# Design review: an antibody Fv against a FeoA-like protein

The binder covers a strand-built face of a bacterial ferrous iron transporter FeoA-like domain-containing protein. This surface combines a patch of small, mostly nonpolar side chains with exposed arginines, and it is bordered by histidine-bearing loops and the C-terminal tail.

Target sequence: MNRAAIAAISLDQLPNHQWATVLEVSRPEEAEVRDLVLRLTEIGFVPGEMVRIVATGVPNREPLAVRLGHTTFALRRHEAALVRVLPGATHHG

Starting Fv: VH: EVQLVESGGGLVQPGGSLRLSCAASGFTFSSYDMNWVRQAPGKGLEWVSYISSSGSYTYYADSVKGRFTISRDNAKNSLYLQMNSLRAEDTAVYYCAREPPNDEDPVVLEHWGQGTLVTVSS VL: DIQLTQSPSSLSASVGDRVTITCQASQDLFNLLNWYQQKPGKAPKLLIYDASNLQTGVPSRFSGSGSGTDFTFTISSLQPEDIATYYCQQSFDKKSMTFGGGTKVEIK

A model of the two together, with the target as the first chain:
């Protein structure tokens, strides 16, 4: 059974405290989102990186405190939605 | 029982060097990220440096970057801090501290050694 | 760097008093803030992690609250053994950890 394609979700849907591996950052056709995609890639959202949500804002679970490797970022849900991840990966440092 | 024991502190002149050691026992040292934290006499805590469990990642406070080097020898259960170009403001008690295992949620310094005193004075 | 400002820098209180210490961060930390106790001549000891979670073995008179930029540490009934300096520490930026300046607690 191939679990990778079935289990992939967007980062904003990842349960808190669950590790995942970055698969890709979506490349939408809209020009106004393209700068955001480039920024996400530049700060380190690249395939193979480990990611976890370590905290969230209330009441709307926004912003998300996202730990990417050893760095923590605050992302809005619509920003996190551009990042596709595979949940359940084992992390080591 | 988890134990962290620092050594290698002492009196050194400005511009000199010291190498601090932290001997670990009672746990699987190679599974833990480690830190050095210092405290000048009568002052607060200042984080100095971090090293990941494998040694692949290191970070330094700006005040020591370029002068201090953190390292570890997992076969010897030992953490090190090489301190070069020492200055009077480096005078402090130096603690080694252990984080929880790499996959644990909280980023905290859960176990500390008793510290070793470094005095930088002419 | 993330600056943490503790208030007050020192205080004196009587045994049995409620003691409150605050920590203000220069940016939103969510709940990623920890509290440590350092008794004179000893290494620091973790008391509270992620703003409000009590570390195993820590007495229930210690508590923490807050999120974002404003955090509070409370001792509900001060005991003689609580004479110490208390530090907040942010865990949001693991690549550049910072501590608050400390709050020295004394008994009147």
């Amino acid at each position: 059974m191939n679990r990778a394609a079935i289990a992939a979700i967007s980062l904003d849907q990842l349960p808190n405290h669950q590790w995942a591996t970055v698969l890709e950052v979506s490349r939408p056709e809209e020009a106004e989102v393209r700068d955001l995609v480039l920024r996400l890639t530049e700060i380190g959202f690249v395939p193979g990186e480990m990611v976890r949500i370590v905290a969230t804002g209330v009441p709307n679970r926004e912003p998300l405190a996202v730990r990417l490797g050893h760095t923590t970022f605050a992302l809005r849900r619509h920003e996190a939605a551009l990042v596709r991840v595979l949940p359940g990966a084992t992390h080591h440092g | 029982e988890v134990q962290l024991v620092e050594s290698g502190g002492g009196l050194v002149q400005p511009g000199g060097s010291l190498r601090l050691s932290c001997a670990a026992s009672g746990f699987t040292f190679s599974s833990y990220d480690m830190n050095w934290v210092r405290q000048a006499p009568g002052k607060g805590l200042e984080w100095v440096s971090y090293i990941s469990s494998s040694g692949s990642y290191t970070y330094y406070a700006d005040s020591v970057k370029g002068r201090f080097t953190i390292s570890r020898d997992n076969a010897k259960n030992s953490l090190y801090l090489q301190m070069n170009s020492l200055r009077a403001e480096d005078t402090a008690v130096y603690y080694c501290a252990r984080e929880p295992p790499n996959d644990e949620d909280p980023v905290v310094l859960e176990h500390w050694g008793q510290g070793t005193l470094v005095t930088v004075s002419s | 760097d993330i600056q943490l400002t503790q208030s007050p820098s020192s205080l004196s209180a009587s045994v049995g008093d409620r003691v409150t210490i605050t920590c203000q961060a220069s940016q939103d930390l969510f709940n990623l803030l920890n509290w440590y106790q350092q008794k004179p001549g000893k290494a620091p000891k973790l008391l509270i992690y992620d703003a409000s979670n009590l570390q195993t073995g820590v007495p229930s008179r210690f508590s923490g609250s807050g999120s974002g930029t404003d955090f509070t540490f409370t001792i509900s009934s001060l005991q003689p053994e609580d004479i110490a300096t208390y530090y907040c520490q942010q865990s949001f930026d693991k690549k550049s950890m910072t501590f608050g300046g400390g709050t020295k607690v004394e008994i009147k």

Numbering runs sequentially along each chain and follows no antibody scheme. All structures and binding effects here come from computation, and none from measurement.

In the starting design, light F30 lies across target A55, T56, P63, L64, A65 and A74, while the backbone of CDR-L3 hydrogen-bonds to target R67 and T72. Heavy tyrosines and light lysines surround target H70, and heavy D105 pairs with target R52. This design is the current lead until a candidate improves on it.

## Heavy D103L

With heavy D103L, the Fv is predicted to bind much more weakly. The CDR-H3 aspartate rests against target H91 and hydrogen-bonds to it. Leucine's side chain cannot make that bond, and its nonpolar bulk may fit poorly beside the tail, though there is no reliable model of the complex to confirm this. The mutation is dropped.

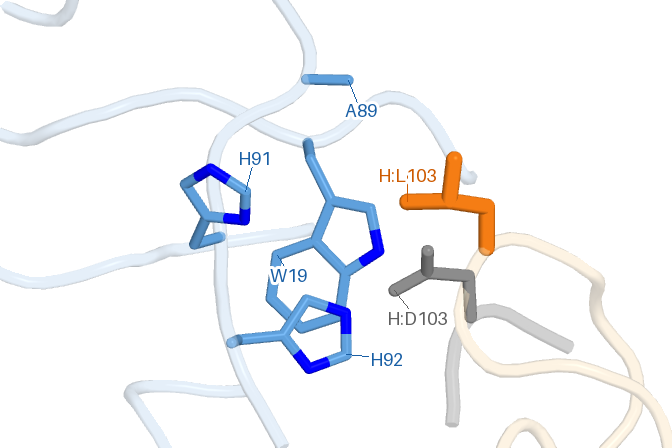
Heavy D103L near target W19, A89, H91 and H92, with the old side chain in gray, the new one in orange and target residues in blue. These views use one predicted model apiece and draw its polar contacts as dashes; the text goes by what most predictions agree on, which may be fewer bonds.

## Heavy D103I

Heavy D103I also sends computed binding sharply down. A branched hydrocarbon replaces the polar partner of target H91, and again the binder cannot be placed with confidence. Together, the two results suggest that this position tolerates large aliphatic groups badly. The starting design stays.

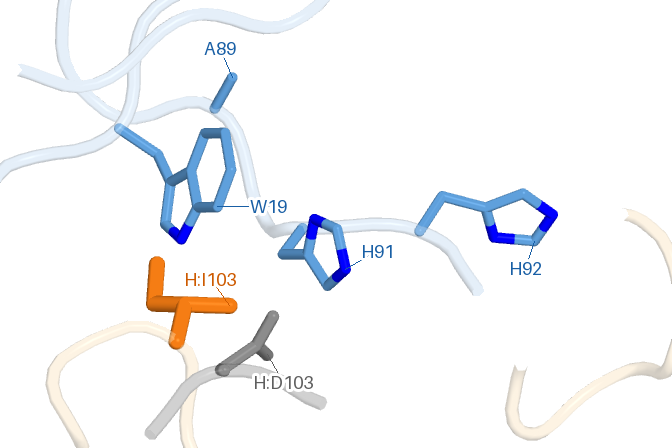
Heavy D103I with target W19, A89, H91 and H92.

## Light F92W

The light F92W candidate is predicted to bind more tightly and becomes the current lead. Phenylalanine in CDR-L3 lies against target T72 and bonds to it through the binder's main chain. Tryptophan keeps both contacts, and its ring NH, which phenylalanine lacks, donates a hydrogen bond to the backbone of that threonine. Its own backbone now also bonds to target R67.

Elsewhere, heavy Y59 gains a hydrogen bond to target H70, and light D93 meets target T71. The larger ring probably helps seat the whole loop.

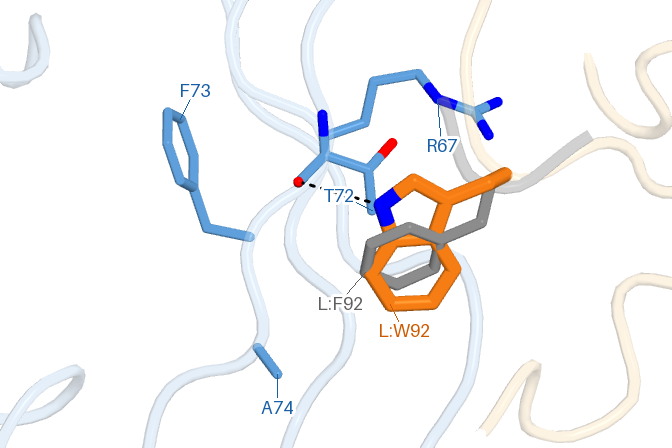
Light F92W beside target R67, T72, F73 and A74.

## Heavy S52K, light F30Y and light L32I

Combining heavy S52K, light F30Y and light L32I is expected to give a much weaker binder. In the current lead, heavy S52 bonds to the backbone of target G93, light F30 covers the nonpolar patch, and light L32 touches target V54 and A55.

Lysine may crowd the tail, tyrosine may bury an unpaired hydroxyl, and isoleucine changes the packing shape. With no dependable structure and the mutations made together, the cause stays open. None is kept.

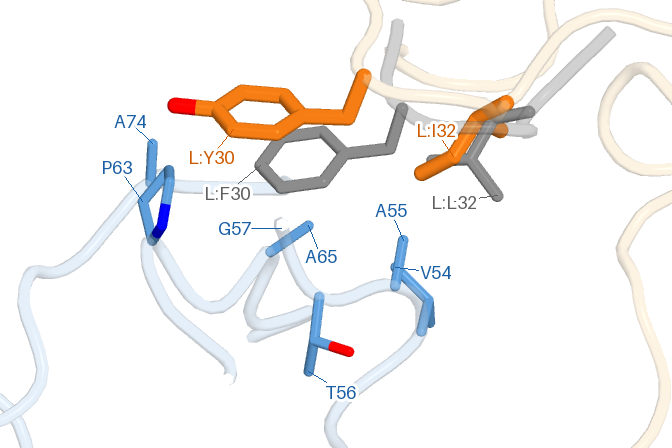
Light F30Y and L32I with target V54, A55, T56, G57, P63, A65 and A74.

## Light K94L

Computed binding goes down with light K94L. The lysine lies against target H70 and shares a backbone hydrogen bond with it, whereas leucine contacts target R67 instead.

Heavy Y50 gains a bond to target H70, and light W92 reaches target A65 and F73. However, the tryptophan loses its side-chain bond to target T72, light L32 leaves target A55, and light D93 leaves target T71. The loop appears to settle less favorably, and lysine is retained.

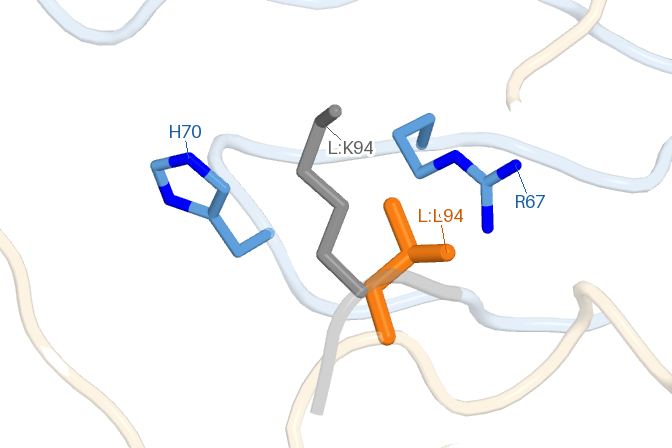
Light K94L with target R67 and H70.

## Heavy N102D, light L32D and light W92H

The candidate carrying heavy N102D, light L32D and light W92H is predicted to bind far more weakly and is set aside. Heavy N102 only grazes target H91, but light L32 covers target V54 and A55, and light W92 engages target R67 and T72. Placing a charge against nonpolar side chains and shrinking the tryptophan ring could both be costly. No trustworthy pose emerges to distinguish these explanations.

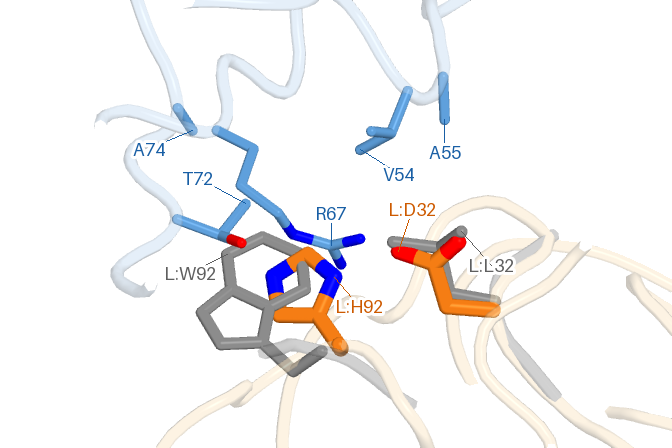
Light W92H and L32D laid onto the earlier design's pose, with target V54, A55, R67, T72 and A74.

## Heavy S52R, N102T and D105N

Heavy S52R, N102T and D105N together lower computed binding greatly. The new arginine bonds to target H70, giving up serine's bond to target G93, and the threonine has no lasting contact. Heavy N105 still engages target H17, but a neutral amide cannot keep the salt bridge to target R52.

Light L32 also loses target V54, while heavy D103 picks up target W19 and light W92 picks up target A65. The missing charge pair is a plausible contributor, though it is not isolated here. The current lead stands.

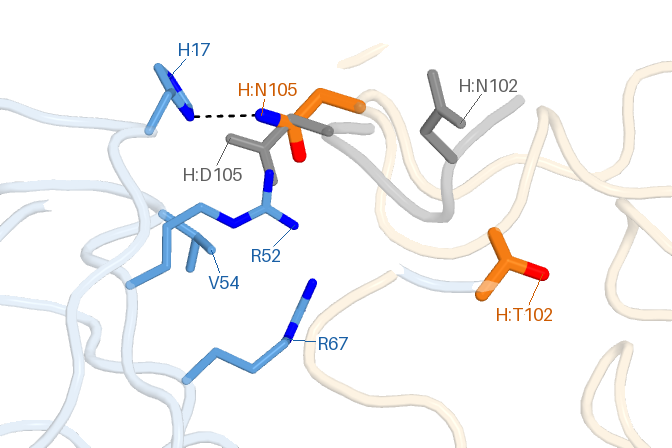
Heavy D105N and N102T with target H17, R52, V54 and R67.

## Heavy Y59L, light F30W and light S91A

With heavy Y59L, light F30W and light S91A, the Fv is expected to be a far weaker binder. Leucine removes the ring and hydroxyl that heavy Y59 offers target H70, and tryptophan may be too large for the patch under light F30. Light S91 bonds to target R67 through its backbone, which alanine could in principle also do. These readings are tentative because the candidate's placement is uncertain, and the mutations are discarded.

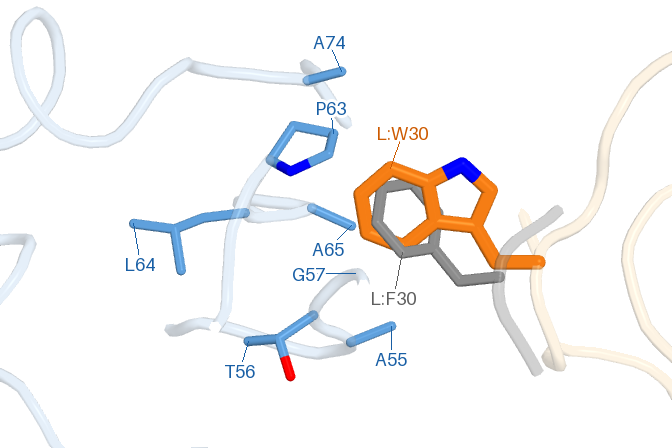
Light F30W over target A55, T56, G57, P63, L64, A65 and A74.

## Heavy D105S

Heavy D105S is predicted to weaken binding. Aspartate hydrogen-bonds to target H17 and forms the salt bridge with target R52, while the shorter, uncharged serine only brushes them. Light L32 again loses target V54. Alongside the asparagine variant, this suggests that negative charge matters here, and the aspartate stays.

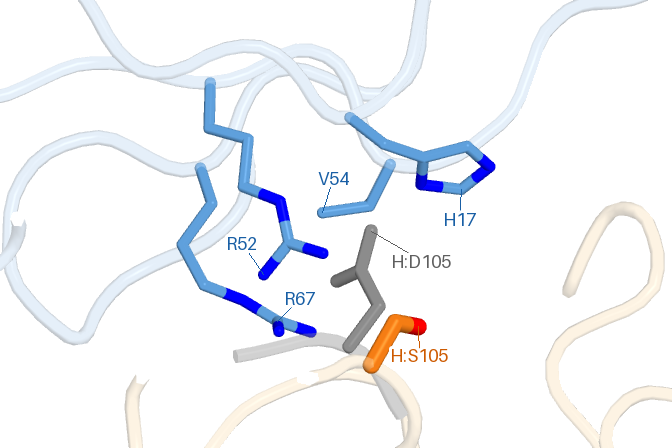
Heavy D105S near target H17, R52, V54 and R67.

## Heavy Y59R, light F30Y and light D93Y

Computed binding falls steeply with heavy Y59R, light F30Y and light D93Y. The original residues contact target H70, the nonpolar patch and target T71, respectively, and their replacements cannot be positioned reliably. Every candidate that alters light F30 has fared badly, which is consistent with a close fit for phenylalanine, although each carries other mutations too. The current lead is unchanged.

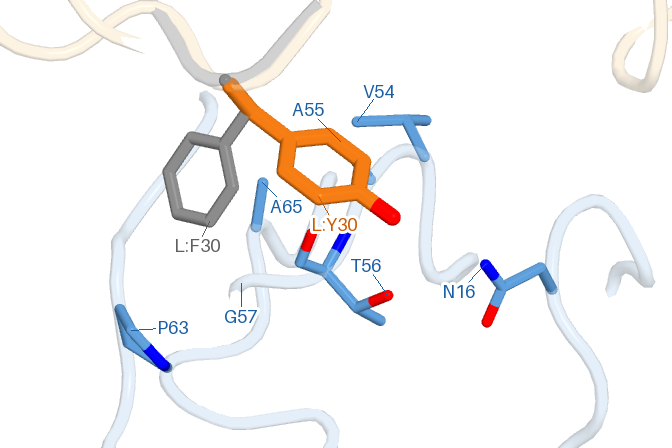
Light F30Y laid onto the earlier design's pose, with target N16, V54, A55, T56, G57, P63 and A65.

## Heavy S54Y, D103G and V107L

The combination of heavy S54Y, D103G and V107L is expected to be a stronger binder and becomes the current lead. Where serine bonded to the backbone of target G93, heavy Y54 lies against that residue and bonds backbone to backbone, as heavy G55 and S56 now do too.

Heavy G103 gives up contact with target H91 and forms a main-chain bond to target R52. Glycine may allow a loop shape that leucine and isoleucine do not. Heavy L107, like valine, scarcely reaches target R67, and light W92 gains contact with target F73. No single mutation can take the credit.

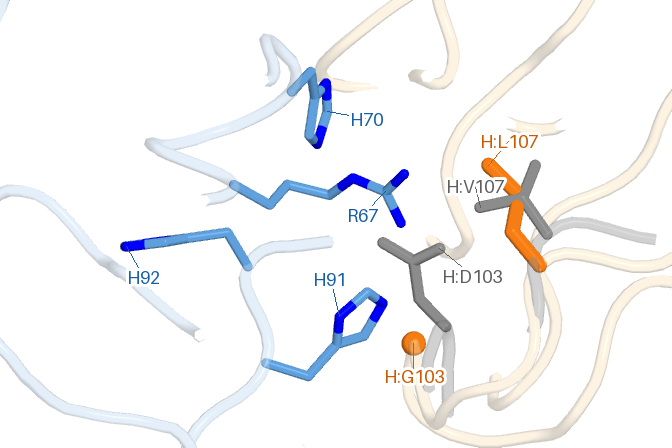
Heavy D103G and V107L with target R67, H70, H91 and H92.

## Heavy G55S

Heavy G55S leaves computed binding about the same. Both residues make the backbone hydrogen bond to target G93, so the small added side chain seems neither to help nor to interfere. Glycine is kept.

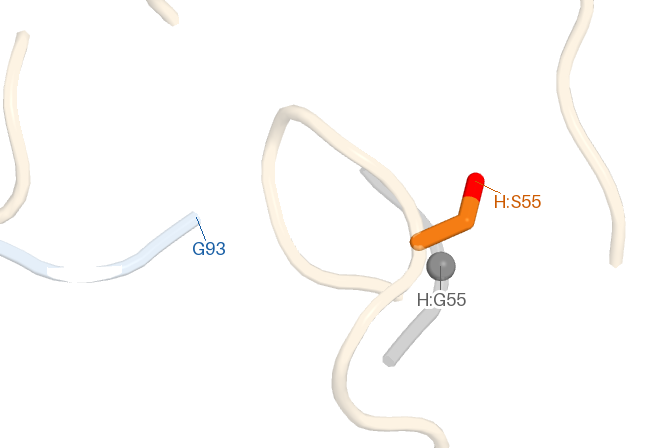
Heavy G55S beside target G93.

## Light M97L

With light M97L, the Fv is predicted to bind more tightly, and this candidate takes over as the current lead. Neither residue makes a persistent contact with the target, so the contacts do not explain the gain. The less flexible leucine might support CDR-L3 from within, but that is conjecture.

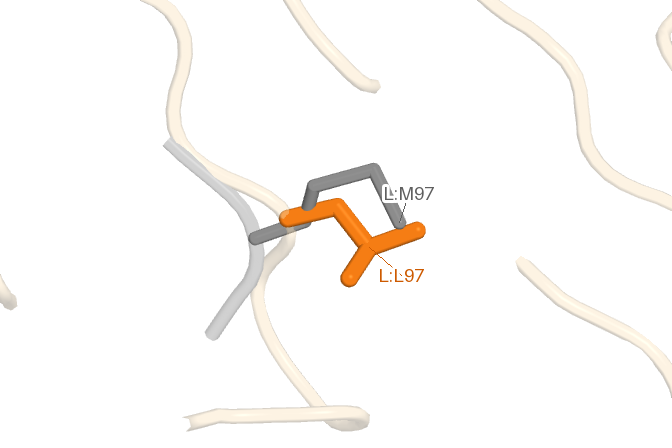
Light M97L, with no target residue close enough to be drawn.

## Light S91G

Predicted binding is essentially unchanged by light S91G. The hydrogen bond to target R67 comes from the backbone and survives removal of the side chain, which probably explains the tolerance. The current lead keeps serine.

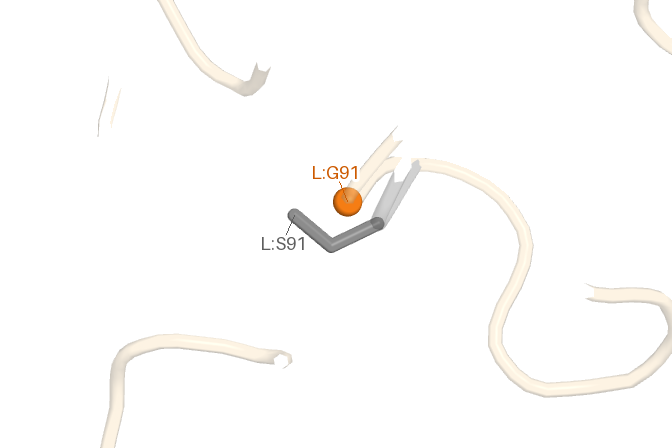
Light S91G, shown without target residues because none is near enough.

## Light W92F

Light W92F, a return to the starting residue, brings computed binding down. Phenylalanine preserves the backbone bonds to target R67 and T72 and still touches T72, but it loses tryptophan's contacts with target F73 and A74. Tryptophan shows no side-chain hydrogen bond in this background, so its broader ring is the likelier common reason for its advantage in both comparisons. It is retained.

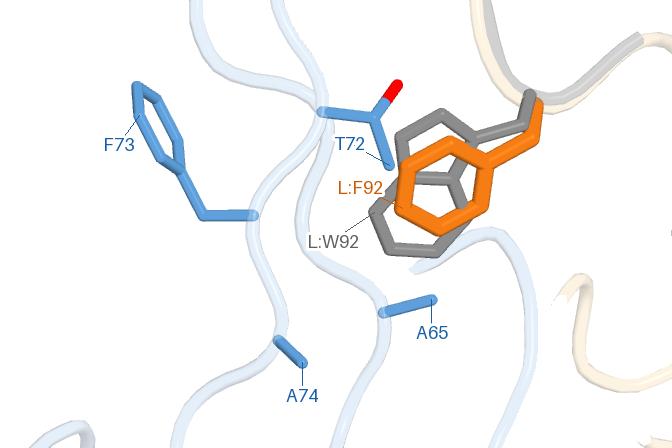
Light W92F with target A65, T72, F73 and A74.

## Heavy S54Y, D103G and V107L with light F92W and M97L

The best design overall carries heavy S54Y, D103G and V107L together with light F92W and M97L. It is predicted to bind much more tightly than the starting Fv, and its interface is modelled with confidence.

Final Fv: VH: EVQLVESGGGLVQPGGSLRLSCAASGFTFSSYDMNWVRQAPGKGLEWVSYISSYGSYTYYADSVKGRFTISRDNAKNSLYLQMNSLRAEDTAVYYCAREPPNGEDPLVLEHWGQGTLVTVSS VL: DIQLTQSPSSLSASVGDRVTITCQASQDLFNLLNWYQQKPGKAPKLLIYDASNLQTGVPSRFSGSGSGTDFTFTISSLQPEDIATYYCQQSWDKKSLTFGGGTKVEIK

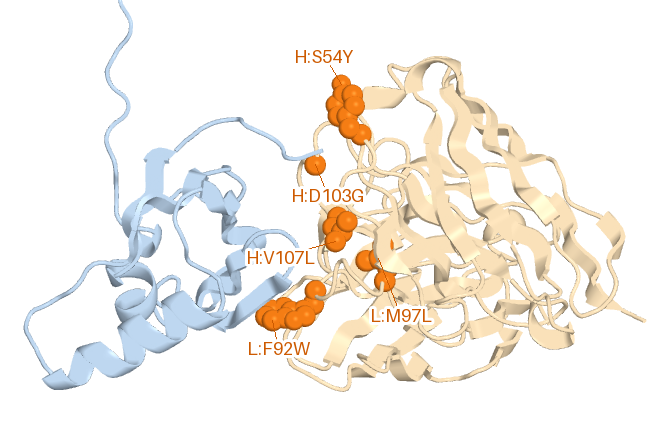
The whole final complex, with the target in pale blue, the binder in pale orange and side chains that differ from the start as orange spheres.

## What this target wants from a binder

On the strands, the predictions favor broad nonpolar coverage. The clearest preference is for tryptophan at light 92, over target T72, F73 and A74. Light F30 and L32 cover the adjoining patch and look worth preserving, although neither is varied alone. The models also favor an acid at heavy 105, facing target H17 and R52, and lysine over leucine at light 94, which surrounds target H70 along with light K95 and heavy Y50, Y57 and Y59.

Backbone bonds carry much of the remainder: heavy 54 to 56 with target G93, heavy G103 with target R52, and light 91 with target R67. Glycine and serine both serve at heavy 55 and light 91. Heavy Y54, G103 and L107 are favored as a set, and leucine is preferred at light 97 despite having no steady target contact.

The predictions argue against large aliphatic residues at heavy 103, loss of charge at heavy 105 and a smaller ring at light 92. With less certainty, since the evidence comes from combined mutations, they also discourage long basic residues at heavy 52, replacing heavy Y59, enlarging light F30 and putting a charge at light 32.